Client: The target is a bacterial phosphoribosyltransferase domain-containing protein.

Target sequence: MATFWELLFNFFFPLQCINCRRLLTADNKDRVCGDCWSRIIYLNRPIDIRLSLEEIWSVAVYDGVLRKLIHQFKYKEKKYLANPLGKLMVDFVEEYLEEEKFDYIIPIPLEKARQKKRGYNQAELLARILGEAVNKPILTNLVERRKKTKPQFELNKKERFENLSGAFEISESVKEDVATIAGKTVLLLDDLATTGATLDECAKTLKRAGVSEVYALVLAHGI

Starting nanobody: QVQLQESGGGLVQAGGSLRLSCAASGNGFEINDMGWYRQAPGKEREFVASINNPRRAYYADSVKGRFTISRDNAKNTVYLQMNSLKPEDTAVYYCAVKALYLDGDATAETYWGQGTQVTVSS

The two are predicted to dock like this:
């Protein structure tokens, strides 16, 4: 229920849809109108990429509305997007994935400099929403990025795979938790995948540490 | 090619209810998103509701709390339950189905029904 002050504030500072700029009612917490939500192109089968993972799933195509929302999700004032985007992942898991397939959810770690600047890891925010909804623990500190990896956007496809070799390691601070994952199945989680190189290298690191099977789920898959 | 069959329109008094149905058929595609749009005389077609696969529903603000969209994936059918109807809901209602084609890059095409008249008398 909106208070008098919320109604007065919205009269002078109306909410607008992030994508189409349509005026929104004050109770729209997502800042995205229904019409724009309806334009997302959802997927219903694993991505056809042959990597070291068992399966890679994407909620939707990286295009249009979803591309804009994922881009906006990188900014602190848009952190609330974790909720509606996380709900897309929850719905997807409940429809297409069996929760019994995995024991743990592991968000792909963000580069430390970027996490410090941004104040959060998008994959971690999504993982917390999903883990709570499907009652699965998340392991946020198990895997870390090593330093000195070139930014991925500066590289072609072959260079991306070569640059990411050895890019991840098991965190020294939680080394004792490696026994927790031995023989287990994990779900890697990220907001965007293109070639899957990041997912693949993280999966290799986890398998070397004793993980039996690695699945992945992303919000969007792009070429 | 997607073929759509709409039903359920008609005349109803204000405060009444109607249920629209739209069945999709055809080969060579997967149904991604199903929904309803409407067009009143002299106005542009506007979004009413949609439901995706995995069944999250979205509504225009003007119908929230009064209309409920649902789908039956076994029948490839979408339903719109319209309660507490108002004269302002009078329009031709069009079923909209987004078909996903996965040959190569994923593409989507939207298919439209022929429309069904809903008239709400005061």
């Amino acid at each position: 229920m909106a208070t008098f002050w919320e109604l007065l504030f919205n009269f002078f500072f109306p909410l607008q849809c992030i994508n189409c700029r349509r005026l929104l009612t004050a109770d729209n917490k997502d800042r995205v109108c229904g019409d724009c939500w309806s334009r997302i192109i959802y997927l219903n089968r694993p991505i056809d990429i042959r990597l070291s993972l068992e399966e890679i799933w994407s909620v939707a195509v990286y295009d249009g509305v979803l591309r804009k929302l994922i881009h906006q999700f990188k900014y602190k004032e848009k952190k609330y997007l974790a909720n509606p985007l996380g709900k897309l992942m929850v719905d997807f898991v409940e429809e297409y994935l069996e929760e019994e397939k995995f024991d743990y959810i592991i968000p792909i770690p963000l580069e430390k400099a970027r996490q410090k600047k941004r104040g959060y890891n998008q994959a971690e925010l999504l993982a917390r929403i999903l883990g709570e909804a499907v009652n699965k623990p998340i392991l946020t500190n198990l895997v870390e990025r090593r330093k000195k990896t070139k930014p991925q956007f500066e590289l072609n496809k072959k260079e991306r795979f070569e640059n990411l070799s050895g890019a991840f390691e098991i965190s020294e601070s939680v080394k004792e938790d490696v026994a927790t994952i031995a023989g287990k199945t994990v779900l890697l989680l990220d907001d965007l995948a293109t070639t899957g190189a990041t997912l693949d290298e993280c999966a290799k690191t986890l398998k070397r540490a004793g993980v039996s099977e690695v699945y992945a789920l992303v919000l969007a898959h792009g070429i | 090619q997607v073929q759509l069959q709409e039903s359920g329109g008609g005349l109803v008094q204000a405060g009444g209810s109607l249920r629209l149905s739209c069945a999709a058929s055809g080969n060579g595609f997967e149904i991604n998103d199903m929904g309803w749009y409407r067009q009143a005389p002299g106005k542009e077609r506007e979004f009413v509701a949609s439901i995706n696969n995995p069944r999250r529903a979205y509504y225009a603000d003007s119908v929230k709390g009064r209309f409920t969209i649902s789908r039956d994936n076994a029948k490839n059918t979408v339903y719109l339950q319209m309660n507490s109807l108002k004269p302002e809901d009078t329009a031709v209602y069009y079923c909209a189905v987004k078909a996903l084609y996965l040959d190569g890059d994923a593409t989507a095409e939207t298919y439209w029904g022929q429309g069904t008249q809903v008239t709400v008398s005061s």

Consultant: All structures and binding effects here are computed, not measured.

Client: With residues numbered sequentially along each chain, what does N52Y+A106Y do in the binder's CDR2 and CDR3?

Consultant: It gives a large predicted gain and becomes the running best. Ala106 hardly reaches target Leu43 and Val61, whereas Tyr106 rests against both and His221. Tyr52 gives up asparagine's hydrogen bond to target Tyr42 but lies against that ring and Tyr96. Both tyrosines plausibly cover more nonpolar surface, though their contributions can't be separated.

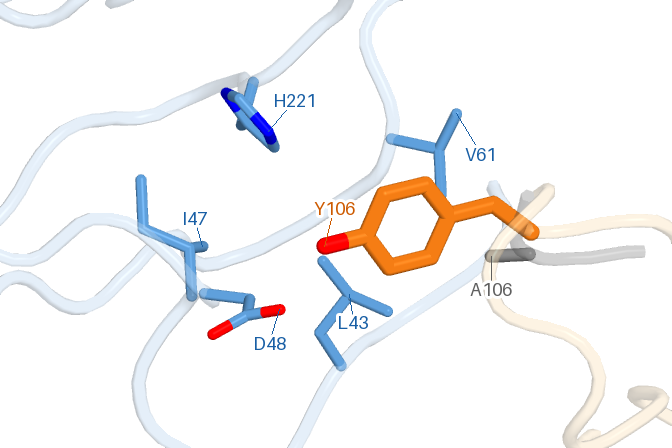
A106Y near target Leu43, Val61 and His221, with the old side chain gray, the new one orange and target residues blue. In every panel, a dashed line is a polar contact in that particular model; the description keeps to bonds found in a majority of the models.

Client: With both tyrosines kept, what about D33L+R55G, in CDR1 and CDR2?

Consultant: Predicted affinity is lower. Leu33 settles against target Ser38, which Asp33 only grazes, but Gly55 loses arginine's salt bridges to target Glu94 and Glu95. Removing a positive charge beside that acidic helix is a likely cost.

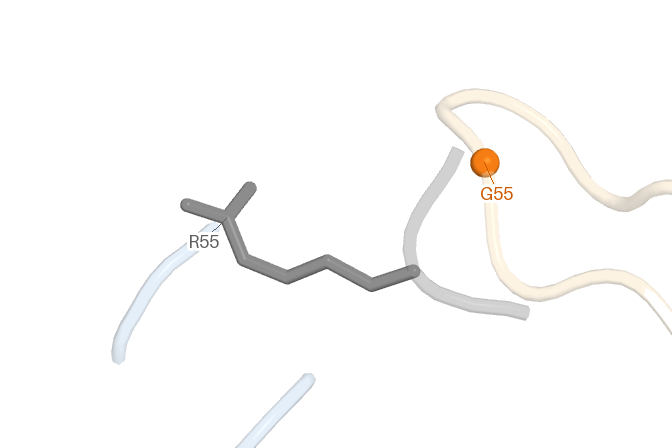
R55G, with the old binder laid onto the new pose and no target residue close enough to draw.

Client: And D33L+Y106V?

Consultant: This mutant comes out behind in the prediction. Leu33 meets target Ser38 and Tyr42, but Val106 merely brushes target Val61, apparently too short for the patch tyrosine covers. Since both this mutant and the previous one contain D33L, it may contribute too.

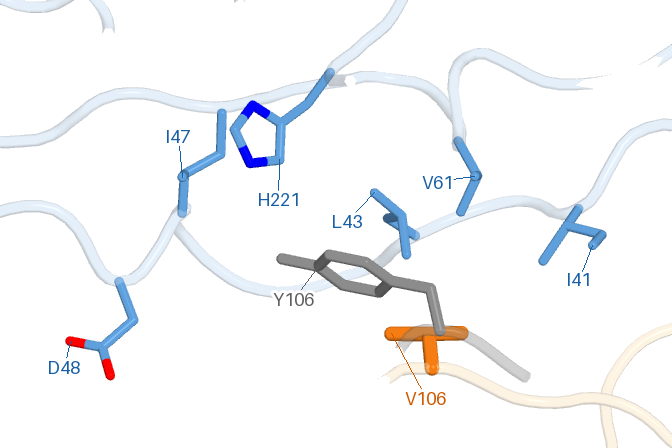
Y106V beside target Leu43, Val61 and His221.

Client: How does N32V+Y58M, in CDR1 and CDR2, fare?

Consultant: Computed binding goes down sharply. Binder Asn32 hydrogen-bonds to the backbone of target Tyr42, which valine's side chain cannot do. Binder Tyr58 also hydrogen-bonds to Tyr42 while lying against it, Gly34 and Trp37; Met58 retains only Trp37. The loss may reflect a looser hold around Tyr42.

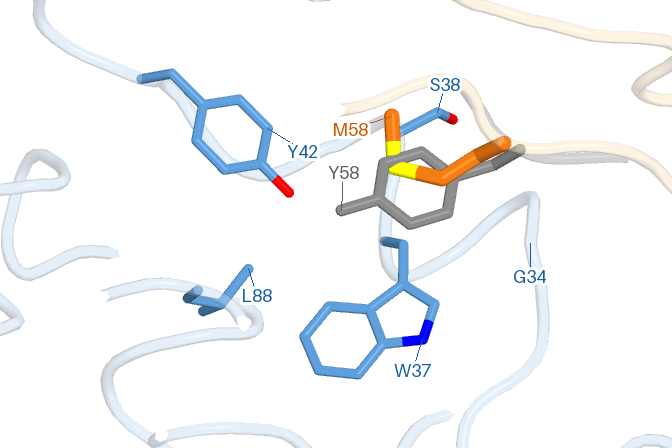
Y58M among target Gly34, Trp37 and Tyr42.

Client: What happens with Y58I+K98L, which also alters CDR3?

Consultant: It brings a large predicted loss. Ile58 stays against target Gly34 and Trp37 but lets go of Tyr42. Binder Lys98 donates hydrogen bonds to the backbone of target Ser38 and Ile40, and leucine has no side-chain donor. Hydrocarbon seems a poor substitute for these polar groups.

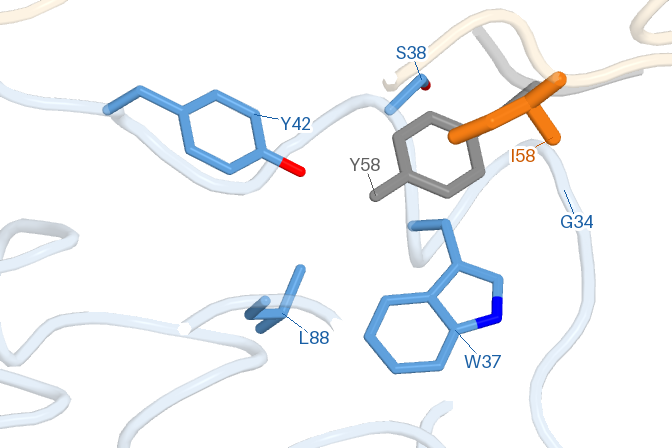
Y58I with target Gly34, Trp37, Ser38 and Tyr42.

Client: What about E30Y+Y106M, in CDR1 and CDR3?

Consultant: Predicted affinity is much lower. Binder Glu30's salt bridge to target Arg45 gives way to a tyrosine hydrogen bond with target Asn44. Met106 keeps target Leu43 but loses Val61 and His221, suggesting that a flexible chain covers this patch less well than a broad ring.

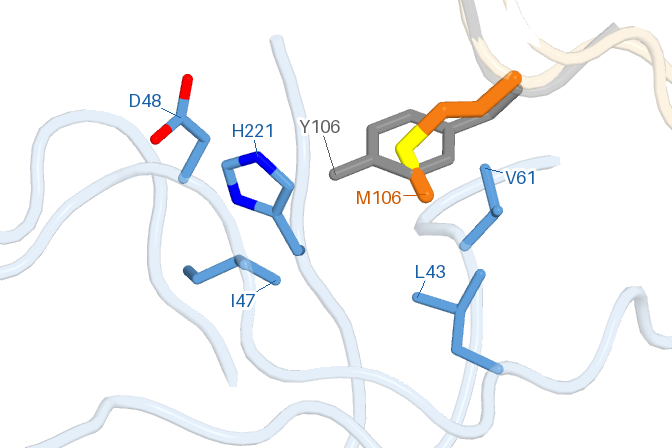
Y106M near target Leu43, Val61 and His221.

Client: And the adjacent CDR2 mutations Y58E+Y59H?

Consultant: They come out far behind in the prediction. Glu58 still touches target Gly34 and Trp37, but the packing and hydrogen bond with Tyr42 disappear. Binder position 59 only skims target Gly34 with either residue, so Y58E is the likelier cause.

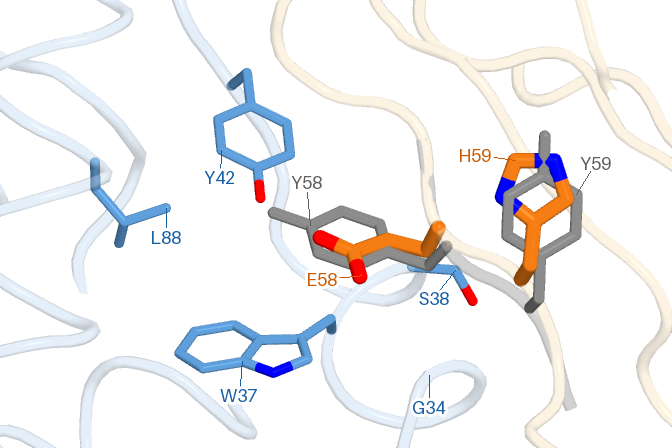
Y58E+Y59H beside target Gly34, Trp37 and Tyr42.

Client: What does R56L+K98R do, in CDR2 and CDR3?

Consultant: Computed binding goes up, making this the running best. Arg98 preserves lysine's hydrogen bonds to the backbone of target Ser38 and Ile40, and adds backbone bonding and packing at Arg39. Its broad guanidinium group probably suits the carbonyls at this helix end. Leu56 stays against target Tyr42, though it loses arginine's bond to the backbone of target Leu88.

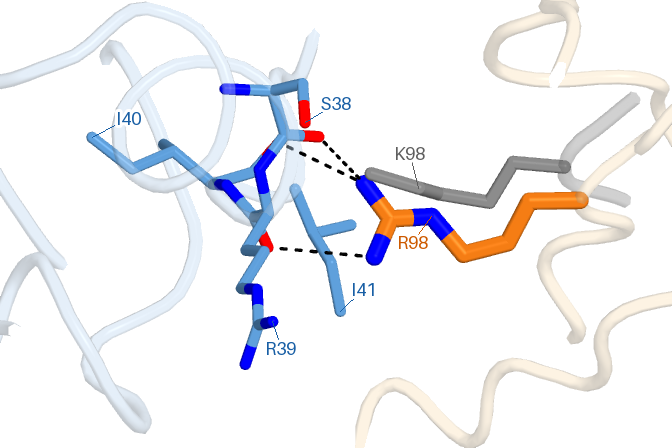
K98R alongside target Ser38, Arg39, Ile40 and Ile41.

Client: Building on that design, how does R98L+Y106A fare?

Consultant: The predicted loss is large. The mutant has no reliable modelled placement, so its contacts are unknown. It lacks both the arginine that bonds to the target backbone and the ring that covers target Leu43, Val61 and His221, which could explain the result.

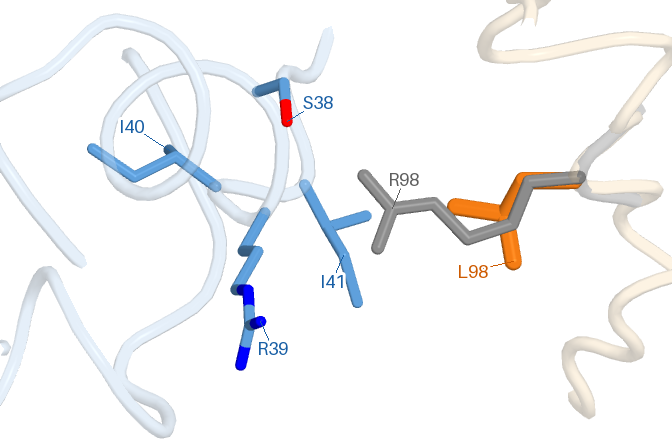
R98L laid onto the earlier design's pose, near target Ser38, Arg39 and Ile40.

Client: What about R98I+D105P, both in CDR3?

Consultant: Predicted affinity is far lower, and the binding position is again uncertain. Isoleucine cannot supply Arg98's side-chain hydrogen bonds. Binder Asp105 scarcely meets target Ile223, but proline there might distort the loop next to binder Tyr106.

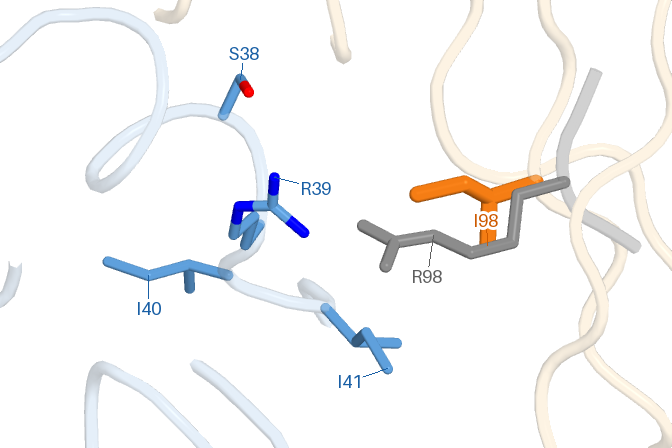
R98I with target Ser38, Arg39, Ile40 and Ile41.

Client: And Y58L+Y106F?

Consultant: Computed binding drops steeply. Phe106 keeps the packing against target Leu43, Val61 and His221, but lacks the hydrogen bond to His221 that Tyr106 makes in the running best. Leu58 touches target Trp37 and Ser38 while losing Gly34 and Tyr42. More is disturbed at position 58, although the missing hydroxyl at 106 may matter too.

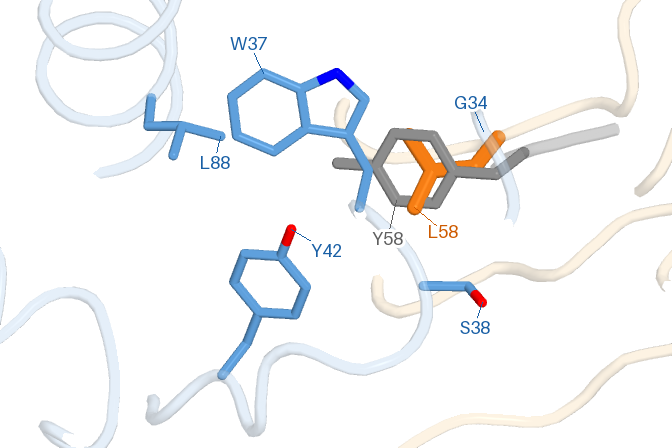
Y58L among target Gly34, Trp37, Ser38 and Tyr42.

Client: What comes of R55Y+L100W, in CDR2 and CDR3?

Consultant: It falls far behind in the prediction, with no dependable arrangement to explain why. Tyrosine cannot replace binder Arg55's salt bridges to target Asp91, Glu94 and Glu95. Tryptophan might also be too bulky where binder Leu100 meets target Ile41.

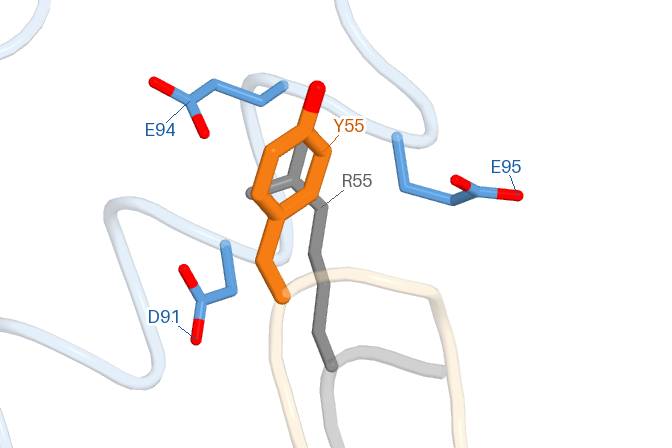
R55Y near target Asp91, Glu94 and Glu95.

Client: How about N53R+L102V, in the same loops?

Consultant: This comes out ahead in the prediction and becomes the running best. Asn53 only grazes the target's acidic helix, whereas Arg53 forms salt bridges with Asp91 and Glu95, bonds to Asp91's backbone and leans on Tyr96. That charge match appears to outweigh the costs: binder Arg55 loses its bridge to target Glu95, and Val102 gives up leucine's contact with target Arg45.

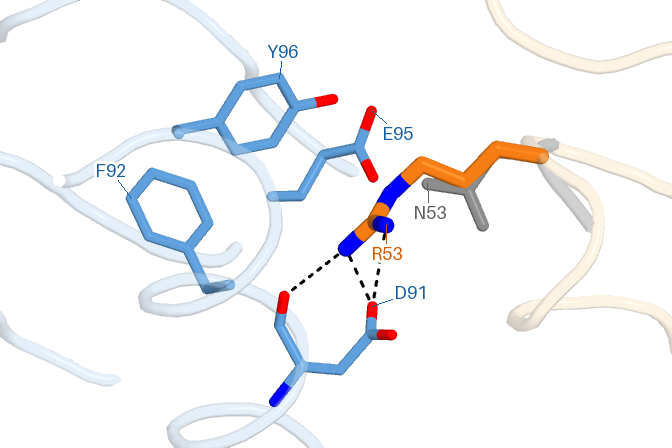
N53R beside target Asp91, Phe92, Glu95 and Tyr96.

Client: With those carried forward, what does Y52R+R98T do?

Consultant: It produces a large predicted loss. Arg52 lies against target Tyr42, as the tyrosine does. Thr98, however, loses the bonds to the backbone of target Ser38, Arg39 and Ile40. Threonine is polar but probably too short to reach, and losing the ring at 52 may add to the cost.

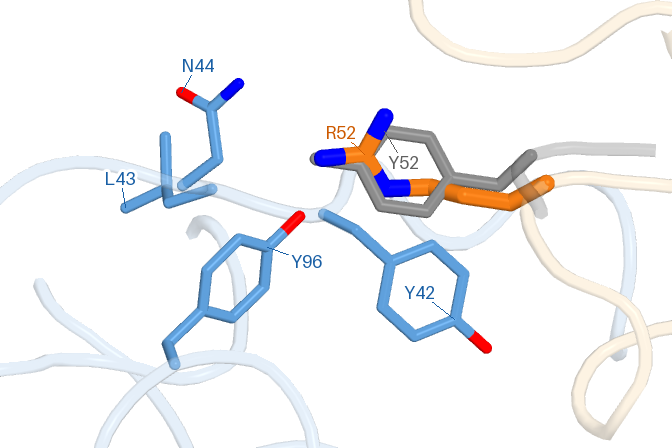
Y52R near target Tyr42, Leu43, Asn44 and Tyr96.

Client: And R98I+Y106I?

Consultant: Predicted affinity is much lower. Ile98 makes only glancing contact with target Ser38, and Ile106 with target Leu43, in place of the earlier hydrogen bonds and packing. Binder Arg53, Arg55 and Tyr58 also lose polar contacts, hinting that the disruption spreads beyond CDR3.

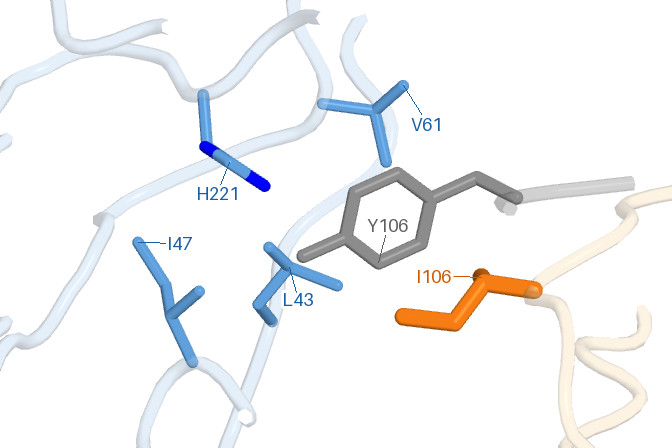
Y106I with target Leu43, Ile47, Val61 and His221.

Client: What about Y58L+G104W, in CDR2 and CDR3?

Consultant: Computed binding goes down a long way. Leu58 again loses target Gly34 and Tyr42. Gly104 just brushes target Ile223, and tryptophan finds no lasting contact despite its size. Binder Tyr106 also parts from target His221, perhaps because replacing glycine reshapes the loop.

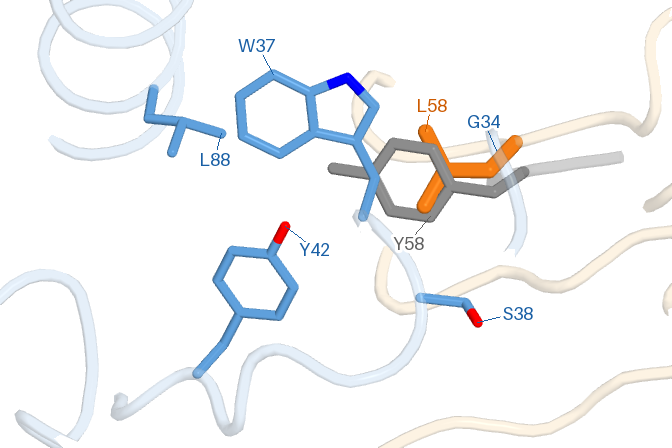
Y58L beside target Gly34, Trp37, Ser38 and Tyr42.

Client: Which design is best overall?

Consultant: The one carrying N52Y+N53R+R56L+K98R+L102V+A106Y. Its predicted affinity is far higher than the starting nanobody's, and its interface is modelled with confidence.

Final sequence: QVQLQESGGGLVQAGGSLRLSCAASGNGFEINDMGWYRQAPGKEREFVASIYRPRLAYYADSVKGRFTISRDNAKNTVYLQMNSLKPEDTAVYYCAVRALYVDGDYTAETYWGQGTQVTVSS

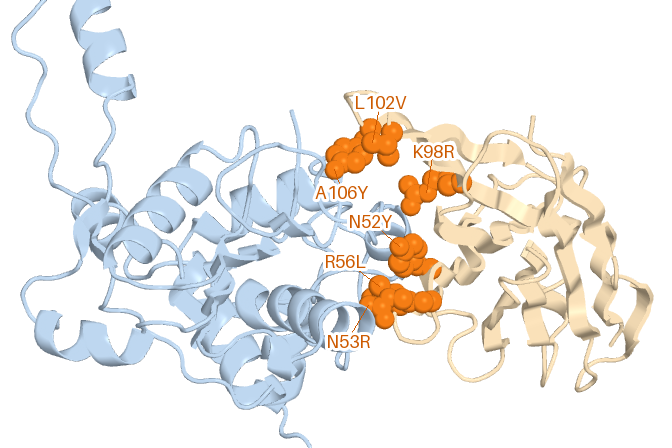
The whole final complex, with the target pale blue, the binder pale orange and side chains that differ from the start as orange spheres.

Client: So what does this target want from a binder?

Consultant: The predictions favor tyrosine at binder position 58, packed along target Gly34, Trp37 and Ser38 and hydrogen-bonded to Tyr42, and tyrosine at 106, covering target Leu43, Val61 and His221. At 98 they favor a long hydrogen-bond donor, with arginine reaching the target backbone from Ser38 to Ile40. Arginines at 53 and 55 complement the target's acidic Asp91, Glu94 and Glu95.

Around these, binder Tyr52 and Leu56 rest on target Tyr42, while binder Asn32 bonds to its backbone. Binder Glu30 pairs with target Arg45, and binder Leu100 covers target Ile41.

The predictions argue against replacing the rings at 58 and 106 with nonaromatic side chains, putting short or nonpolar residues at 98, and removing the charge at 55. Mutants with Leu33, Trp100, Trp104 or Pro105 also fall behind, though each carries another suspect change. Because all mutations come in pairs, these preferences are inferences, best supported where the pattern recurs: at binder positions 58, 98 and 106.